The antibody Fv described here covers a mostly helical surface of shikimate kinase from Gammaproteobacteria, where isoleucines lie among glutamines and charged side chains. All structures and binding effects below come from computation, and none has been measured.

Target sequence: MHSKIYVYMMIYLIGPMGSGKTTIGKILSSRLKYQFFDTDEAIKKKIGMSISSIFDKQGESGFRIIESQILEELSIKPKSIISTGGGIVLMKENRVIMKNGTCIYLKIDFDEQLKRLANSDDRPLVSKNSDGSIEKTNEAREPFFLDLADIVIDTSKLNENEVTQQIISSLKSKNEN

Starting design: VH: QVQLVQSGAEVKKPGSSVKVSCKASGGTFSSYFFSWVRQAPGQGLEWMGWILTDEGMANYAQKFQGRVIITADESSNTAYMELNSLKSEDTAVYYCAKGPPPGPGEPSSGSFSYFDIWGQGTMVTVSS VL: DIVLTQTPLSLPVSLGDQASISCRSSQSIIPILGNAYFHWYLQKPGQSPKLLIYKVSNRASGVPDRFSGSGSGTDFTLKISRVEAEDLGVYFCSQYHPLFGITFGAGTKLELK

Predicted structure:
């Protein structure tokens, strides 16, 4: 009797902007010998435009369709870790796709999120958060993250190595069950 | 077989609005992209936008952004297209259309780029 | 915007002729999951458009095998091996671009000489 619990399938990193999905995804892919993809980078490469330009031309609804198409294209590539955009969970089709893999929710406290965004290329979004729109967005998405998550890691007080080690330990625990 | 039945012809004055209905029968309405396409007399086809019915999410061609509102009512299996601030050049036949469910190897969001089922068309005439 | 240029705009034929209609896209078609979203429709007088060919070369349900589509990149072709009376009407090409949406060619009228 061989255990088939260890999943060779897709790993999806989900969670709000600033939670470290891309950084953790790259480290994890090196440790697991998996391919690494970032949905926002894949969109930019395929369309040839920045995410903000796509929003300006197509609005959120147009962007969500492009995002879904990209997620499907990436999800057929075996042994992959996919860092997803924070809004990936809003489309039902995306949730169905990601349920077929292992979803890792990288959770972050709102205060820590703002600190990380203030020190990154996402500063324009923080500056445009004139009336708590980031906090409202987090609240609206949290139920989707929790419902999808196979593994939840609170990253607020952990460094990248500690987060990665918790992920690996959790993957081993699921595999042995 | 799915059928799309549209509301009747309308005559409108410039500056007014029109709302065309498209009722689906004999098939699945949910989780479908419905598109609106218009054709001015003697002219080609022009895509206006789509709606994904169970999400209520719509997207519009840039030309119509700000003037068109596409909605759906799942309880009545009906999609709607409202065009505001009508001009004489909006005189056209307005079609609703849908594509088939996604096949193997197609995006699971359905194929909204082509239309195998079309409504009969609704003539909208804009004249003063 | 993606412009589709059809040639010819008018194609007079006799029944039983071969017919060929070209459509050129202003930009290469972006594949999605390996599919090129380029399509052909026929509209007969007083009728709604009818899908003939989807994703370059796939015949829609009920479309006879005398219709075939081909092409890649920017250049696409619809062929009719033997024109029949029911084939007369206006043919439109269509494409989908993730950013710019759906556009149609201006049409090619297939008519009797």
């Amino acid at each position: 009797m061989h255990s088939k619990i260890y999943v060779y399938m897709m790993i999806y990193l989900i969670g709000p902007m600033g939670s470290g999905k891309t950084t953790i995804g790259k480290i994890l892919s090196s440790r697991l010998k998996y391919q690494f993809f970032d949905t926002d980078e894949a969109i930019k490469k395929k369309i040839g435009m920045s995410i903000s330009s796509i929003f300006d031309k197509q609005g959120e609804s147009g962007f969500r369709i492009i995002e879904s198409q990209i997620l499907e294209e990436l999800s057929i590539k075996p042994k992959s870790i996919i860092s997803t955009g924070g809004g990936i969970v809003l489309m039902k089709e995306n949730r169905v796709i990601m349920k077929n893999g292992t979803c890792i929710y990288l959770k972050i406290d709102f205060d820590e999120q703002l600190k990380r965004l203030a020190n990154s290329d996402d500063r324009p979004l923080v500056s445009k958060n004139s009336d708590g729109s980031i906090e409202k967005t987090n609240e609206a998405r949290e139920p989707f993250f929790l419902d999808l998550a196979d593994i939840v890691i609170d990253t607020s007080k952990l460094n990248e190595n500690e987060v990665t080690q918790q992920i690996i330990s959790s993957l081993k625990s699921k595999n042995e069950n | 077989q799915v059928q799309l039945v549209q509301s009747g012809a309308e005559v409108k004055k410039p500056g007014s609005s029109v709302k065309v209905s498209c009722k689906a029968s004999g098939g699945t309405f949910s989780s479908y992209f419905f598109s609106w396409v218009r054709q001015a007399p003697g002219q080609g086809l022009e895509w206006m936008g789509w709606i994904l019915t169970d999400e209520g999410m719509a997207n519009y061609a840039q030309k119509f952004q700000g003037r068109v509102i596409i909605t759906a009512d799942e309880s009545s299996n009906t999609a709607y297209m409202e065009l505001n601030s009508l001009k004489s050049e909006d005189t056209a036949v307005y079609y609703c259309a849908k594509g088939p469910p996604p096949g193997p190897g197609e995006p699971s969001s359905g194929s909204f780029s082509y239309f195998d089922i079309w409504g009969q068309g609704t003539m909208v005439t804009v004249s003063s | 915007d993606i412009v589709l240029t059809q040639t010819p705009l008018s194609l007079p034929v006799s029944l039983g002729d071969q017919a060929s209609i070209s459509c050129r896209s202003s930009q290469s078609i972006i594949p999605i999951l390996g599919n090129a979203y380029f399509h052909w429709y026929l509209q007969k007088p007083g009728q709604s458009p009818k899908l003939l060919i989807y994703k370059v070369s796939n015949r829609a349900s009920g479309v006879p095998d005398r219709f075939s589509g081909s092409g890649s990149g920017t250049d696409f072709t619809l062929k009719i091996s033997r024109v029949e009376a029911e084939d007369l009407g206006v043919y439109f090409c269509s494409q989908y671009h993730p950013l710019f949406g759906i556009t149609f060619g201006a049409g090619t009228k297939l008519e009797l000489k």

Numbering is sequential along each chain and follows no antibody scheme. Antibody residues are marked heavy or light, and all others belong to the target. Each mutant is built on and compared with the template, the best design up to that point.

Light Tyr96Phe removes the hydroxyl from a CDR-L3 residue that hydrogen-bonds to target Gln69. The predicted effect is strongly negative. The complex can no longer be modelled reliably, so there are no new contacts to read. Because the ring is retained, the hydroxyl and its bond are probably what matter.

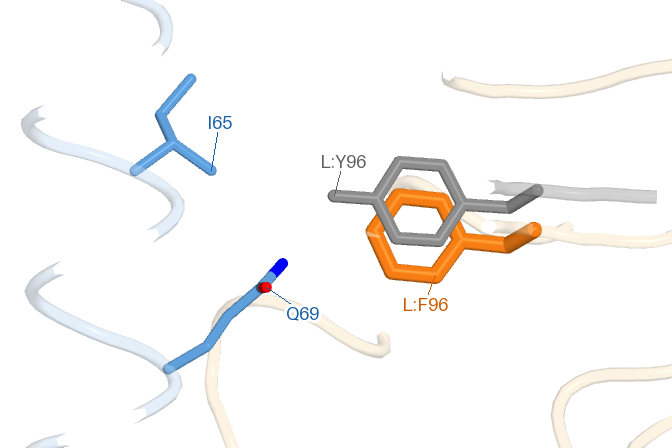
Light Tyr96Phe beside target Ile65 and Gln69, with the old side chain in gray, the new one in orange and target residues in blue. In every panel, a dashed line is a polar contact in that particular model; the discussion ignores those that don't recur across predictions.

Heavy Asn59Tyr replaces a CDR-H2 residue that hydrogen-bonds to target Ser61 and to both the side chain and backbone of Gln58. Computed binding goes down. The tyrosine rests against Gln58 and Gly62 without those bonds, while heavy Met57 shifts from Ile65 to Arg64. Ring packing seems a poor exchange for a compact amide that can both donate and accept hydrogen bonds.

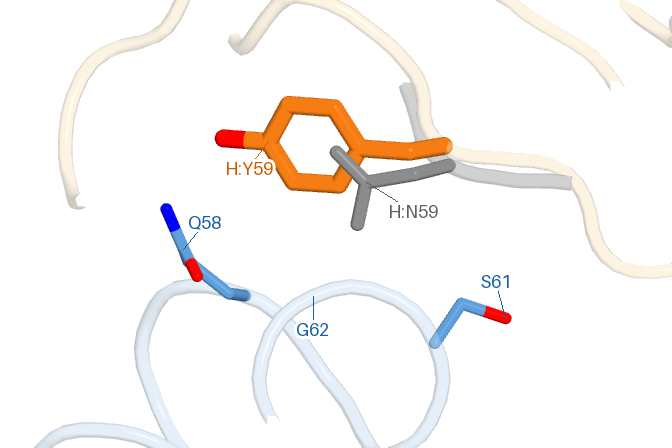
Heavy Asn59Tyr with target Gln58, Ser61 and Gly62.

Light Pro31Tyr changes a CDR-L1 proline whose backbone hydrogen-bonds to target Lys46. This is predicted to be very damaging, and the antibody's placement becomes uncertain. Proline restricts the backbone, so it may be holding the loop in a shape that fits the target.

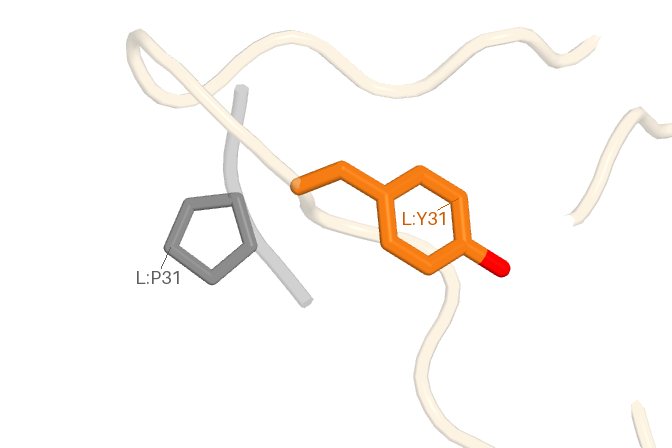
Light Pro31Tyr, with no target residue near enough to be drawn.

Heavy Ser109Leu enlarges a CDR-H3 residue that only grazes target Glu93. The substitution is predicted to boost binding and enters the template. Leucine lies against Met91 and Glu93, probably filling space that serine leaves open. Even a glutamate offers nonpolar surface along the carbons of its side chain.

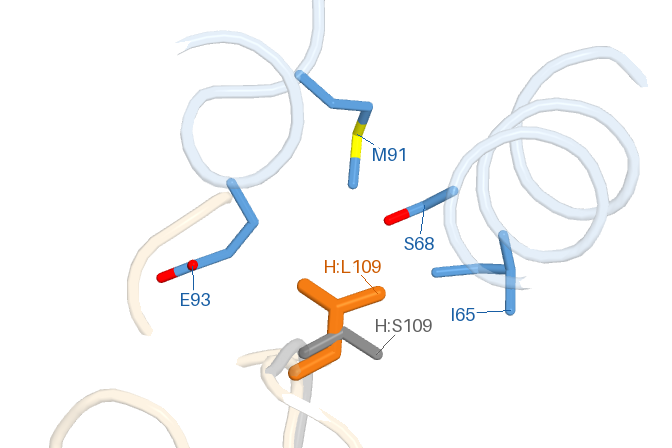
Heavy Ser109Leu among target Ile65, Ser68, Met91 and Glu93.

Heavy Leu109Gly comes together with light Pro98Leu and Leu99Ile. In the template, heavy Leu109 touches Met91 and Glu93, and light Pro98 touches Ile47 and Ile66. Light Leu99 nestles against Ile47, Met49, Ile54 and Lys57, with a backbone hydrogen bond to Gln58. Computed binding drops sharply, and no dependable model of the complex emerges. Lost packing and a reshaped CDR-L3 are both plausible causes, which this mutant cannot separate.

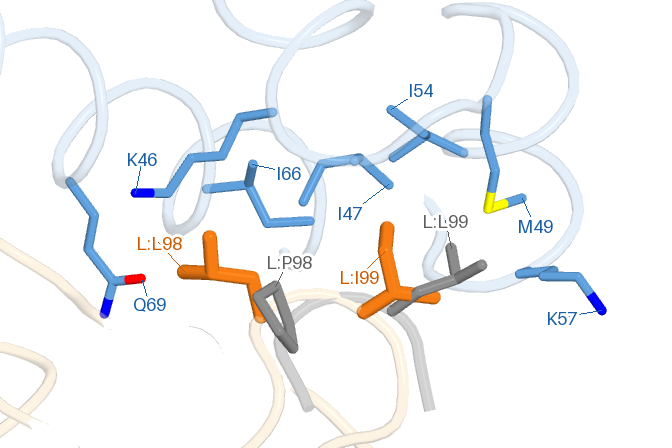
Light Pro98Leu and Leu99Ile near target Lys46, Ile47, Met49, Ile54, Lys57 and Ile66.

Heavy Ser108Arg alters a CDR-H3 residue that hydrogen-bonds to target Glu72 through both side chain and backbone. It is expected to help, and is carried forward. Arginine keeps the backbone bond, lies along Glu72 and Val96, and forms a salt bridge with Glu93. A long, positive side chain likely suits this acidic edge of the site.

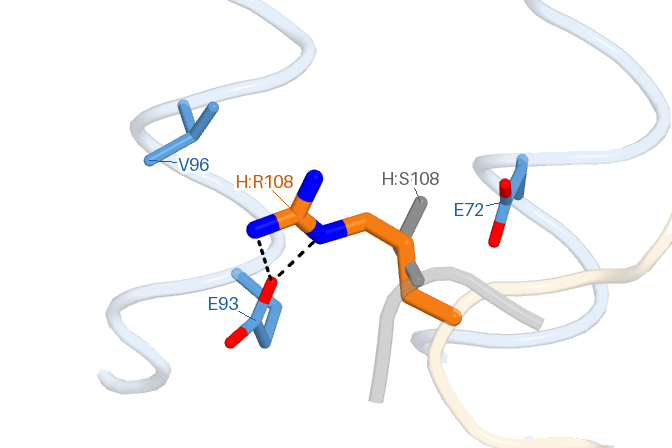
Heavy Ser108Arg with target Glu72, Glu93 and Val96.

Light Pro98Trp puts a large aromatic group in place of a proline that now contacts just Ile47. It is predicted to diminish binding greatly. With no trustworthy arrangement of the complex to inspect, one possibility is that CDR-L3, as it stands, cannot accommodate the ring or the loss of proline's rigidity.

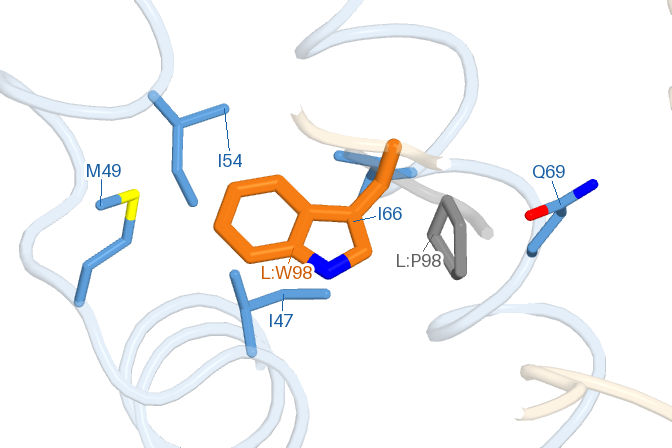
Light Pro98Trp near target Ile47, Met49, Ile54, Ile66 and Gln69.

The next mutant combines light Pro98Trp with light Gly101Pro and heavy Gly103Lys. Light Pro98 touches Ile47, while neither glycine makes lasting contact with the target. The combination is predicted to be advantageous, and all three substitutions join the template. The tryptophan spreads across Lys46, Ile47, Ile66, Gln69, Ile70 and Glu73. Light Phe100 gains a backbone hydrogen bond to Gln58 and heavy Phe112 regains Ile65, although some contacts are lost, including that of light Ile30 with Lys46.

Since the tryptophan is unfavorable alone, one or both companions must matter, yet both remain out of steady contact with the target. Light Pro101 may set the loop in a shape that presents the ring, but its contribution is not separated from that of heavy Lys103.

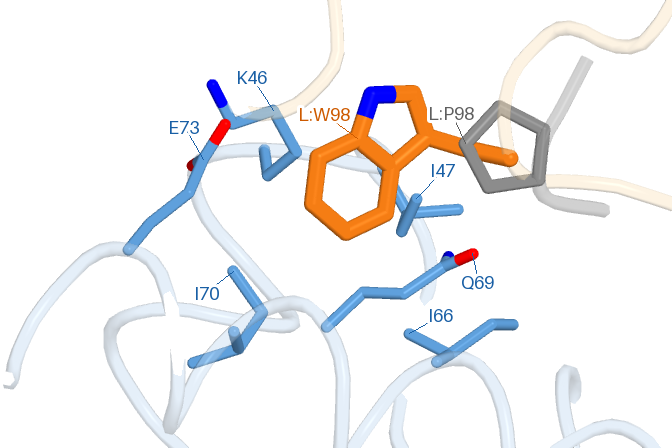
Light Pro98Trp against target Lys46, Ile47, Ile66, Gln69, Ile70 and Glu73.

Heavy Pro101Lys and Arg108Ser are joined by light Trp98Val. Heavy Pro101 has no stable target contact, heavy Arg108 now only brushes Glu93, and light Trp98 covers the patch around Ile47, Ile66 and Ile70. The mutant is expected to hurt binding badly, and its position on the target is unresolved. Valine is probably too small to cover that patch, though either CDR-H3 substitution could share the blame.

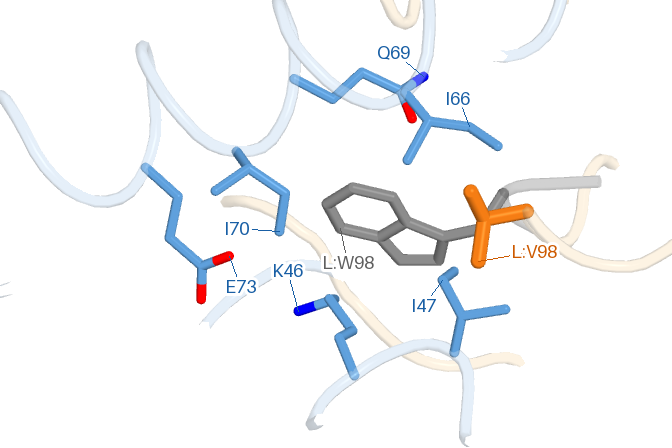
Light Trp98Val with target Lys46, Ile47, Ile66, Gln69, Ile70 and Glu73.

Heavy Pro107Leu changes a CDR-H3 residue in marginal contact with target Glu72. It is predicted to be tolerated, with no clear gain, so the template keeps its proline. Leucine reaches Glu72, Glu93 and Ile97, and these added contacts do not explain the unchanged result.

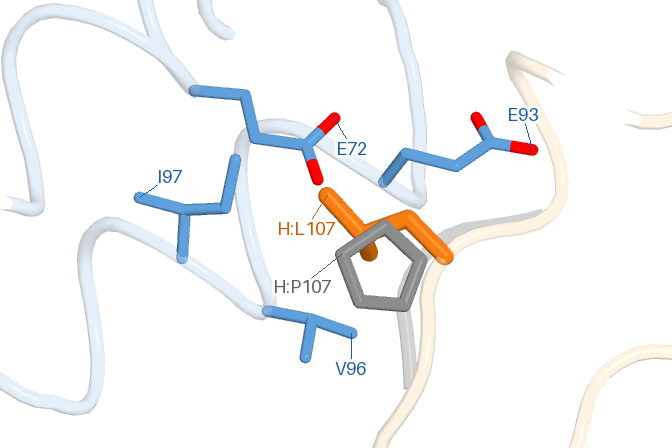
Heavy Pro107Leu near target Glu72, Glu93, Val96 and Ile97.

Light Leu33Arg introduces a charge where a CDR-L1 leucine leans on Glu72 and Glu73 and hydrogen-bonds to Glu73 through its backbone. The predicted effect is negative. Arginine still touches both glutamates and makes a salt bridge with Glu72, but the backbone bond disappears. An exposed ion pair may not repay that loss and the cost of ordering a flexible side chain.

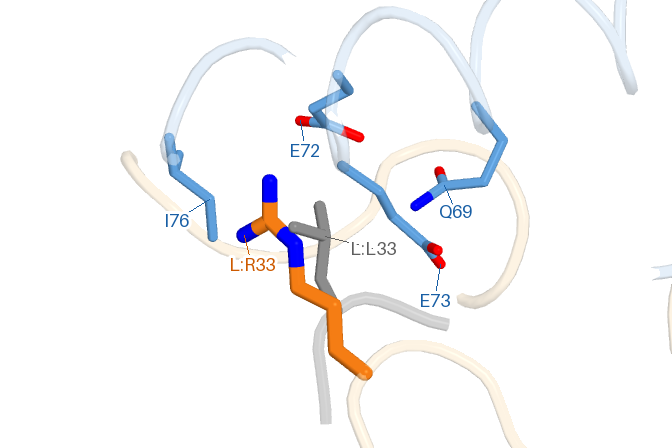
Light Leu33Arg beside target Gln69, Glu72, Glu73 and Ile76.

Heavy Leu109Ser, light Tyr96Thr and light Leu99Val shorten three side chains at once. At this stage heavy Leu109 contacts Gln69 and Glu93, light Tyr96 hydrogen-bonds to Gln69, and light Leu99 contacts Ile47 and Gln58. Computed binding falls a long way. The serine and threonine lose steady touch with the target, while the valine meets Gly62, Ile65 and Ile66 and makes a backbone bond to Gln58. Light Trp98 also slips off Lys46 and Gln69. Weaker engagement of Gln69 is a likely contributor, though no single substitution is isolated.

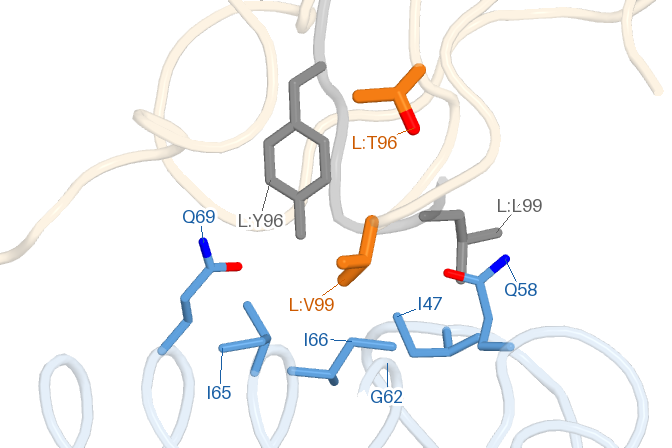
Light Tyr96Thr and Leu99Val with target Ile47, Gln58, Gly62, Ile65, Ile66 and Gln69.

Heavy Leu109Phe is combined with light Ile30Tyr and Ile32Leu. The heavy leucine touches Gln69 and Glu93, light Ile30 skims Lys46, and light Ile32 sits against Gln69. Together the substitutions are predicted to be highly damaging. The phenylalanine contacts Ile65, Ser68, Met91 and Glu93, but the tyrosine finds no steady partner and light Leu32 scarcely reaches Gln69 and Glu73. Light Leu33 loses its backbone bond to Glu73, and light Trp98 loses contact with the same residue. The light chain appears to be less well seated, which any of the three could cause.

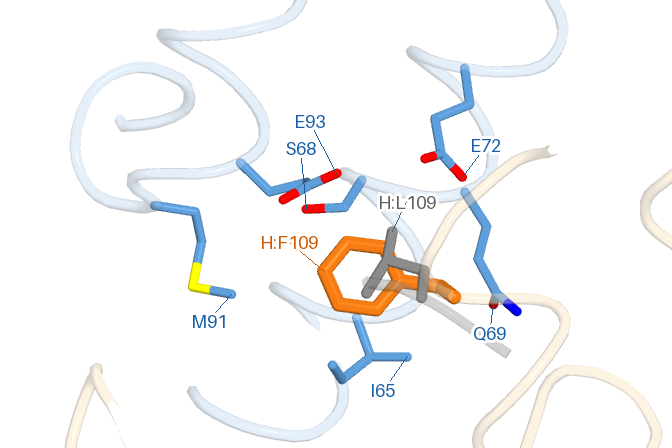
Heavy Leu109Phe among target Ile65, Ser68, Gln69, Glu72, Met91 and Glu93.

Heavy Trp50Ser removes a CDR-H2 ring that rests on target Ile65. Computed binding stays about level, and the template is unchanged. Serine makes no persistent contact, and heavy Asn59 trades its bond to the Gln58 backbone for one to the Gly62 backbone. The ring may be dispensable because other aromatic residues, such as heavy Phe33 and Phe112, also cover Ile65.

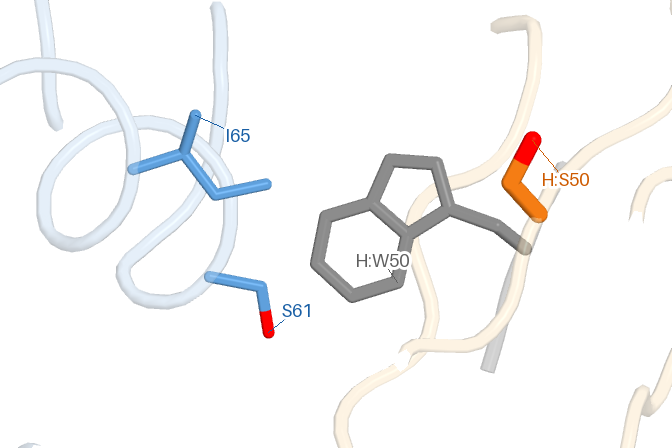
Heavy Trp50Ser near target Ser61 and Ile65.

Heavy Asp54Asn and Glu55Leu are made alongside light Tyr96Pro. Heavy Asp54 is at the limit of contact with Lys92, heavy Glu55 hydrogen-bonds to the Lys92 backbone, and light Tyr96 bonds to Gln69. The predicted effect is severely negative, and the complex cannot be placed with confidence. Losing the tyrosine could be enough, given the result with phenylalanine, but removing two negative charges near Lys92 may add to it.

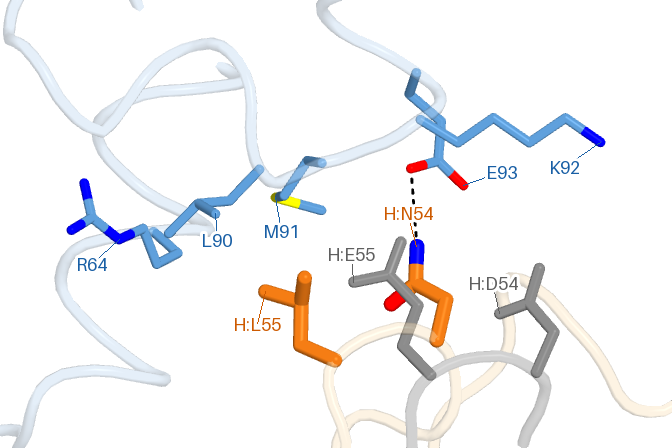
Heavy Asp54Asn and Glu55Leu near target Arg64, Leu90, Met91, Lys92 and Glu93.

The best design overall carries heavy Gly103Lys, Ser108Arg and Ser109Leu with light Pro98Trp and Gly101Pro. Its interface is modelled with confidence, and its predicted binding is far better than that of the starting design.

Final design: VH: QVQLVQSGAEVKKPGSSVKVSCKASGGTFSSYFFSWVRQAPGQGLEWMGWILTDEGMANYAQKFQGRVIITADESSNTAYMELNSLKSEDTAVYYCAKGPPPKPGEPRLGSFSYFDIWGQGTMVTVSS VL: DIVLTQTPLSLPVSLGDQASISCRSSQSIIPILGNAYFHWYLQKPGQSPKLLIYKVSNRASGVPDRFSGSGSGTDFTLKISRVEAEDLGVYFCSQYHWLFPITFGAGTKLELK

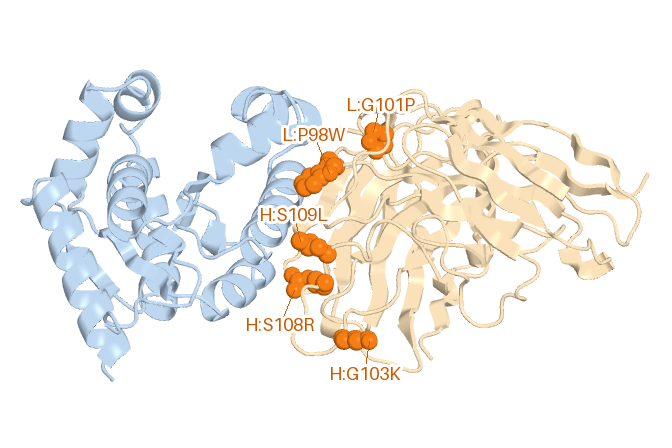
The whole final complex, with the target in pale blue, the antibody in pale orange and the side chains that differ from the start as orange spheres.

Against this target, the predictions favor hydrophobic cover held in place by specific hydrogen bonds. Light 96 does best as a tyrosine bonded to Gln69, and heavy 59 as a small amide beside Gln58 and Ser61. The patch formed by Ile47, Ile66 and Ile70 accepts tryptophan at light 98, but this is favorable only in the company of light Pro101 and heavy Lys103, which are not tested separately. Ile65 is covered by aromatic rings, of which heavy Trp50 can be spared. Near Glu93, leucine is preferred to serine at heavy 109 and arginine to serine at heavy 108, although the arginine's salt bridge does not persist in later models.

The predictions argue against removing the hydroxyl of light Tyr96, putting tyrosine at heavy 59 or light 31, and replacing light Leu33 with arginine simply because glutamates are nearby. Light Ile32, light Leu99 and heavy Glu55 are changed only in unfavorable combinations, so keeping them is the cautious choice.